Our target was a Cx9C domain-containing protein from Araneoidea spiders, annotated as IMS import disulfide relay-system CHCH-CHCH-like, with this sequence: MKSTTSLFSRPSNRDESIREGKAMKIVNSHCSSLMERYTKCVENFPNVWNTACSHQRHELARCSETHPIMMKAKIKCTSVFQKYEECHRRYPEDHSRCSIRFSDFLNCVDTVVENSS

We started from an 80-residue minibinder: NEKERKKEIKKLKDIIERRKKHEKQIEKDIEKRAKEIRKGEKEGEKNLEKLRNKVIYLLAELVLLEIWMKDDKKELKRLQ

Structure prediction before any mutation:
């Protein structure tokens, strides 16, 4: 039973073999406690999580942004992320239509890990 | 020179505003899913794992928007 609590992990719904991204495992080993703190804060303050948990969000963003893999992904995968943003602008009330575009971004990040190591 | 600077400032402000609107839409979805999780917990619902994973993905999307927007905000400050 592999963990599905990592940052940026995808739900396994087609193929059980490899849904965990290698980049996400590496980044999450450094930032996983921050992700847990952020999600617990949101659960503990559901009516005001947006302001009450902003510190945790900023810490997680800082941790993720400064990791070398994320720095490379930001350069290499910006166009894929922009397609995800464009999809969301087209379908703002149907976020699920854009899950494939987000998965494309996560796959792009995984290729950055494979090419870096 | 001055014209190029002001054009770039306007472009960055537009990008940041679009991402803030996207951020707000994600926040609304998180609020909706969190309410569904709380209701499911009270009713003993078994399928809460999928809802929790959805919230985790939405939180990750918020963090990514912050990361992408941070460079734009930094550049905007530099040009101003």

The site was mostly helical. The binder's first helix ran past the target's Trp49, Tyr84 and His88. Its second laid nonpolar side chains against the target's Tyr38, Phe81, Phe102 and Phe105, and formed salt bridges with the target's Arg57, Glu65 and Lys74.

All the structures and binding effects here were computed, not measured. Each design made one mutation in the binder and was compared with the current lead, initially the starting sequence.

The likely effect of arginine in place of Ile30 was that binding got much weaker. The isoleucine had rested against the target's Trp49, whereas the variant could not be placed on the target with any confidence. Plausibly, a long, charged side chain was a poor substitute for compact hydrocarbon beside that ring. We kept the isoleucine.

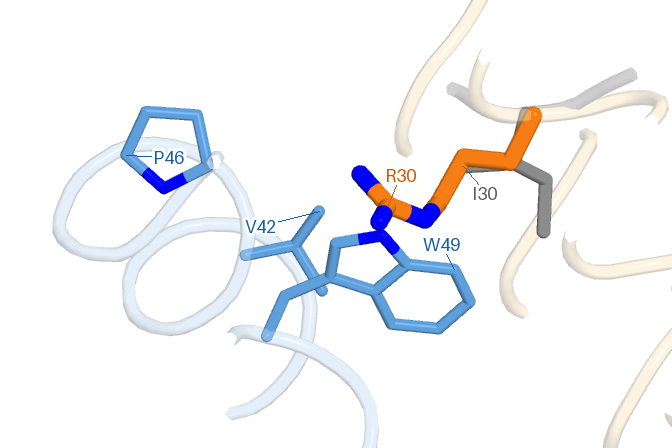
Arginine (orange) in place of Ile30 (gray), with the variant laid onto the earlier pose and the target's Val42, Pro46 and Trp49 in blue. These views use one predicted model apiece and draw its polar contacts as dashes; the description keeps to bonds found in a majority of the models.

For tyrosine in place of Glu23, the model reported essentially unaltered binding. The glutamate had formed a salt bridge with the target's Arg57, and the tyrosine both lay against that arginine and hydrogen-bonded to it. Elsewhere, the binder's Glu27 lost its salt bridge, and its Ile67 and Trp68 lost hydrogen bonds. Gains and losses may have cancelled, and the current lead stood.

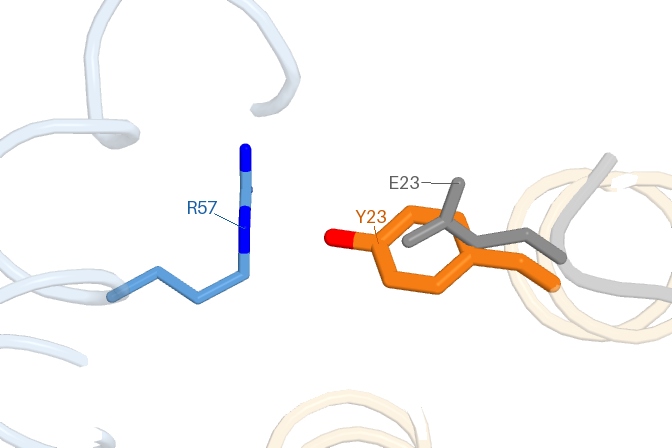
Tyrosine in place of Glu23, beside the target's Arg57.

Between the current lead and the design with valine in place of Arg19, the better predicted binder was the variant, by a wide margin. The arginine had formed a salt bridge with the target's Glu85; the valine settled against the target's Tyr84 instead, and the pose shifted. The binder's Ile15 now reached that Glu85, while its Arg18 left the like-charged Arg89 of the target for the target's His88 and Pro92. The binder's Gln25 lost a contact, and its Glu61 a hydrogen bond.

A small nonpolar side chain may have let the helix seat more comfortably and escape some repulsion, which would show how a salt bridge can be worth giving up. This design became the current lead.

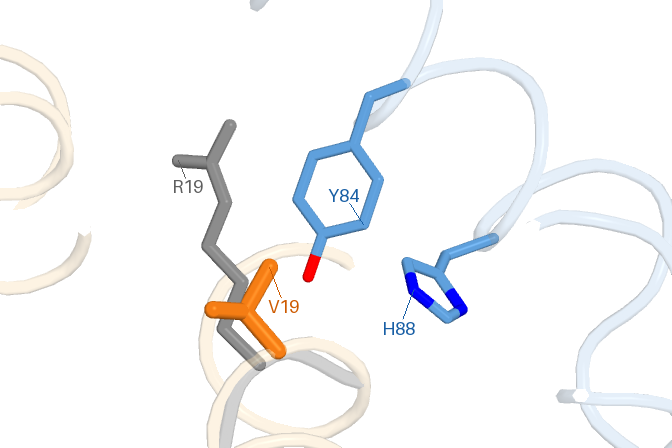
Valine in place of Arg19, with the old binder laid onto the new pose near the target's Tyr84 and His88.

With lysine in place of Arg52, predicted affinity seemed to stay where it was. The arginine had hydrogen-bonded to the backbone of the target's Leu7, and the lysine found no lasting partner. That bond apparently counted for little, and we did not carry the mutation forward.

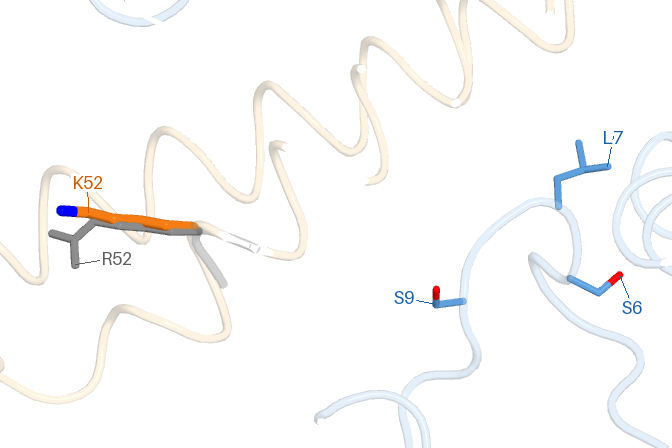
Lysine in place of Arg52, with the target's Ser6, Leu7 and Ser9.

The computed outcome for serine in place of Glu41, against the current lead, was a wash. The glutamate had only grazed the target's Thr5, Ser6 and Leu7, so there was probably little to lose when serine made no stable contact. The binder's Ala34 and Lys35 picked up contacts around the target's Pro46 without evident benefit, and the glutamate stayed.

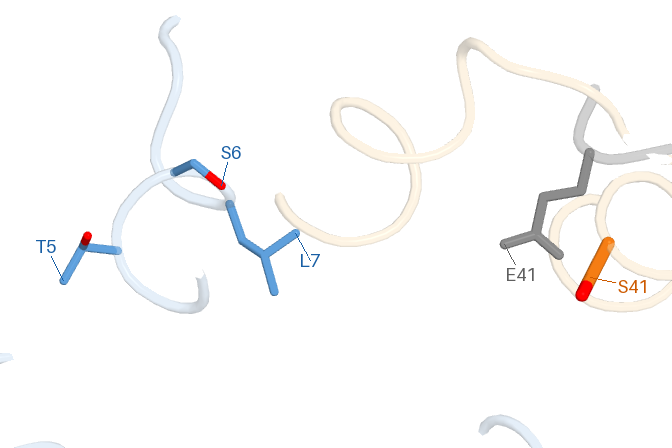
Serine in place of Glu41, with the target's Thr5, Ser6 and Leu7.

Glutamine in place of Glu23 likely made the binder neither tighter nor looser. In the shifted pose, the glutamate merely brushed the target's Arg57, and its neutral counterpart held no consistent contact. The charge here seemed dispensable, as the tyrosine had also suggested. The current lead was unchanged.

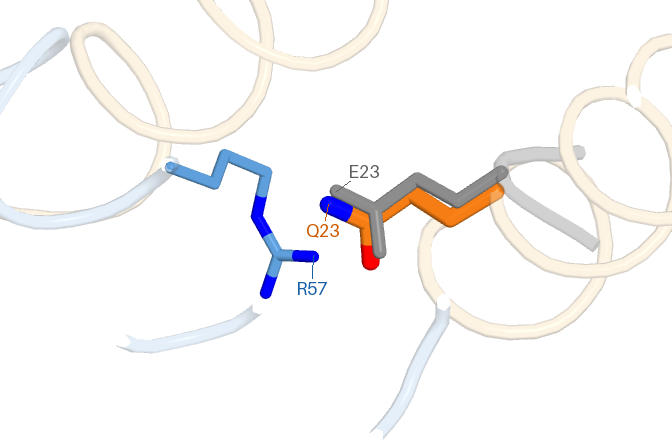
Glutamine in place of Glu23, with the target's Arg57.

The expected effect of isoleucine in place of Val55 was that binding got neither stronger nor weaker. The valine had touched the target's Phe8, but the isoleucine, though larger, did not keep that contact. The binder's Tyr57 meanwhile reached the target's Arg19. Either these contacts offset each other or both were minor, and we retained the valine.

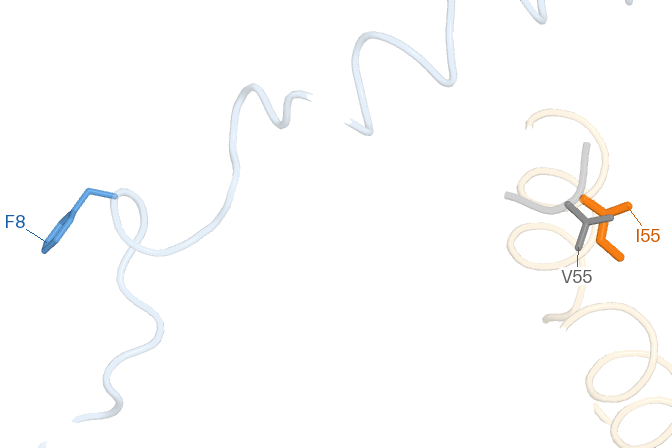
Isoleucine in place of Val55, with the target's Phe8.

For alanine in place of Lys21, modelled binding came out about the same. The lysine had no regular partner, while the alanine's methyl group met the target's His95. Elsewhere the binder's Trp68 lost touch with the target's Met70. This looked like an exchange of small contacts, and the mutation was set aside.

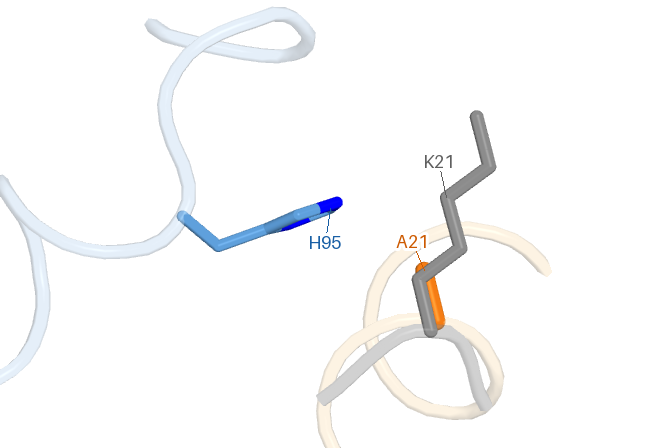
Alanine in place of Lys21, with the target's His95.

Of the current lead and the design with lysine in place of Arg38, neither was predicted to bind better. The arginine had leaned on the target's Leu7; the lysine preserved the charge but let the contact go. Again the target's N-terminal stretch appeared to contribute little, and the arginine remained.

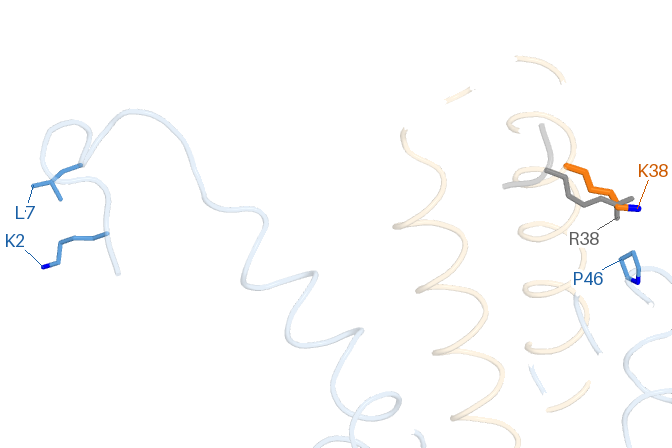
Lysine in place of Arg38, with the target's Lys2, Leu7 and Pro46.

It appeared that serine in place of Arg18 left computed affinity about level. Like the arginine, the serine sat against the target's His88 and Pro92, and it added a hydrogen bond to the histidine. The binder's Lys21 also gained a salt bridge with the target's Glu93. Polar partners must give up water to pair, which may be why these additions brought no advantage. We stayed with the current lead.

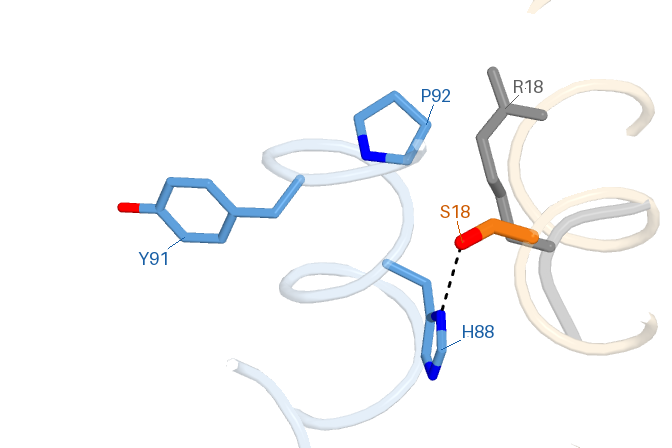
Serine in place of Arg18, with the target's His88, Tyr91 and Pro92.

For phenylalanine in place of Ala60, the predicted outcome against the current lead was a gain. The alanine had reached only the target's Met24, whereas the ring spread across the target's Ala23, Met24 and Val27. Contacts also appeared from the binder's Glu31, Ile56 and Tyr57 to the target's Trp49, Thr39 and Arg19, respectively. The ring probably covered a nonpolar patch that a methyl group had left largely open. This design, which also carried Val19, became the current lead.

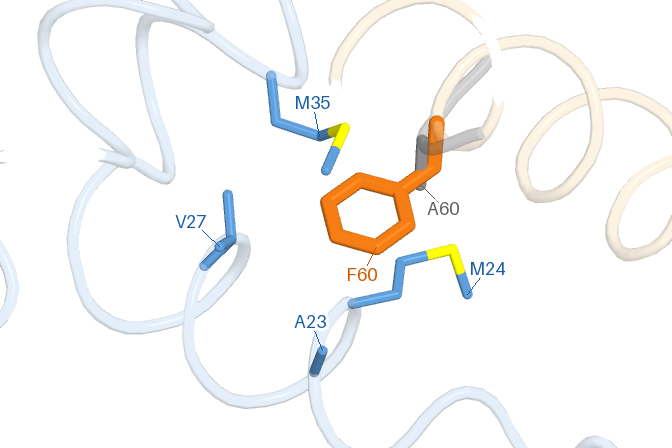
Phenylalanine in place of Ala60, with the target's Ala23, Met24, Val27 and Met35.

Tryptophan in place of Leu65 made for a far looser binder in the prediction. The leucine had nestled among the target's Phe81, Tyr84 and Phe102, but the tryptophan only skimmed the first two and lost the third. The likely reason is that the rigid double ring could not fit a space suited to leucine, so more bulk bought less packing. Contacts gained elsewhere did not make up for it, and we kept the leucine.

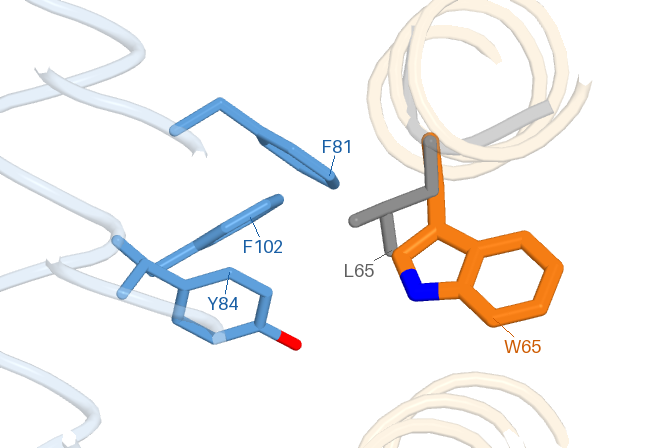
Tryptophan in place of Leu65, with the target's Phe81, Tyr84 and Phe102.

The modelled effect of valine in place of Arg18 was no real change in binding. The valine preserved the contacts with the target's His88 and Pro92. Elsewhere some packing was gained, and the binder's Trp68 lost its hydrogen bond to the target's Thr78. With arginine, serine and valine all faring alike, this position seemed tolerant of both size and charge. The current lead held.

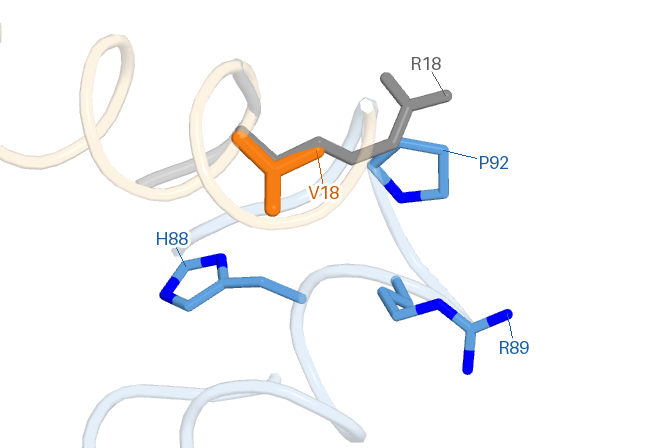
Valine in place of Arg18, with the target's His88, Arg89 and Pro92.

For phenylalanine in place of Trp68, the model returned much the same binding. Both rings lay against the target's Lys74, Phe81, Phe105 and Val109. The smaller one gave up the target's Met70 and Ala73 and the hydrogen bond to its Thr78, but picked up its Cys77. The shared aromatic packing presumably mattered more than that bond. The tryptophan was retained.

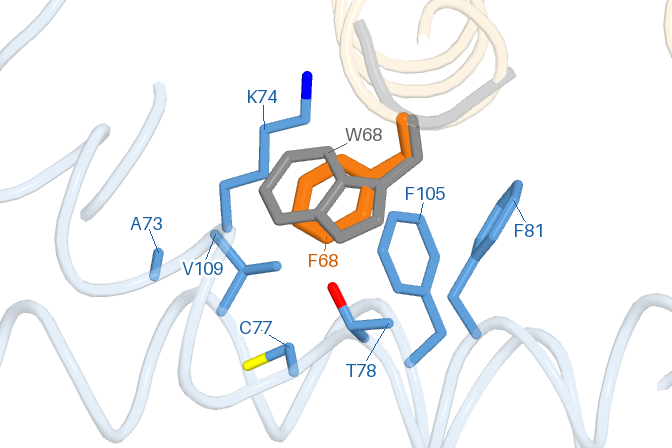
Phenylalanine in place of Trp68, with target residues including Lys74, Cys77, Thr78, Phe81 and Phe105.

Between the current lead and the design with serine in place of Lys11, the prediction favored neither. The lysine had lain along the target's Arg89, which the shorter serine scarcely reached. Contact between two positively charged side chains may have been worth little to begin with. We left the lysine in place.

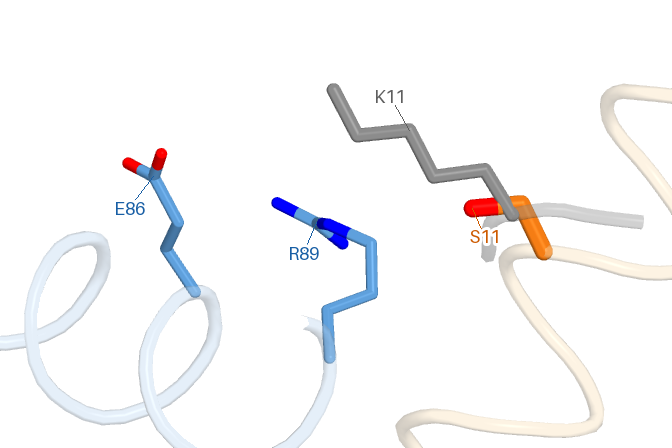
Serine in place of Lys11, with the target's Glu86 and Arg89.

It seemed that threonine in place of Lys24 left expected affinity where it was. The lysine had made only glancing contact with the target's Asn50, and the threonine made none that persisted, consistent with a position on the rim of the interface. This mutation was not adopted.

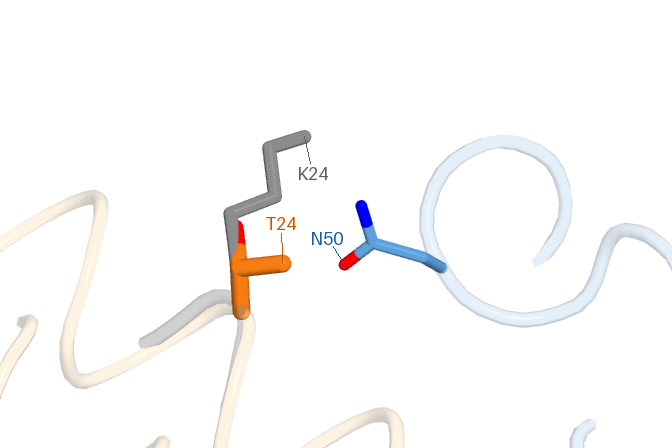
Threonine in place of Lys24, with the target's Asn50.

The best design overall carried valine in place of Arg19 and phenylalanine in place of Ala60. It had a confidently modelled interface and was predicted to bind far better than the start. Its sequence was: NEKERKKEIKKLKDIIERVKKHEKQIEKDIEKRAKEIRKGEKEGEKNLEKLRNKVIYLLFELVLLEIWMKDDKKELKRLQ

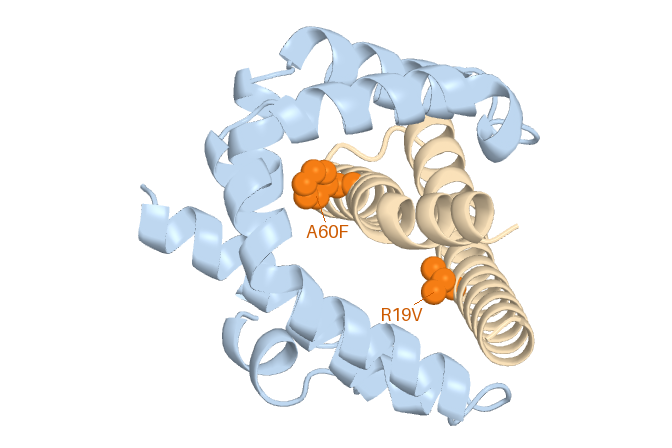
The whole final complex, with the target in pale blue, the binder in pale orange, and the binder's changed side chains, Val19 and Phe60, as orange spheres.

So what did this target want from a binder? The predictions favored nonpolar side chains sized to their surroundings. On the binder's first helix, that meant a small valine at position 19, against the target's Tyr84, and isoleucine at 30, against its Trp49. On the second, it meant phenylalanine at 60, over the target's Ala23, Met24 and Val27, and leucine at 65, among its Phe81, Tyr84 and Phe102. At binder position 68, either tryptophan or phenylalanine served. The binder's Leu59, Val63 and Leu64 added packing, and its Glu66, Lys70 and Asp71 supplied salt bridges, although no mutation tested their worth.

The predictions were largely indifferent to the substitutions tried at binder positions 11, 18, 21, 23 and 24, and at those facing the target's N-terminal stretch. What they argued against was long, charged arginine at binder position 19 or 30, and the bulk of tryptophan at 65.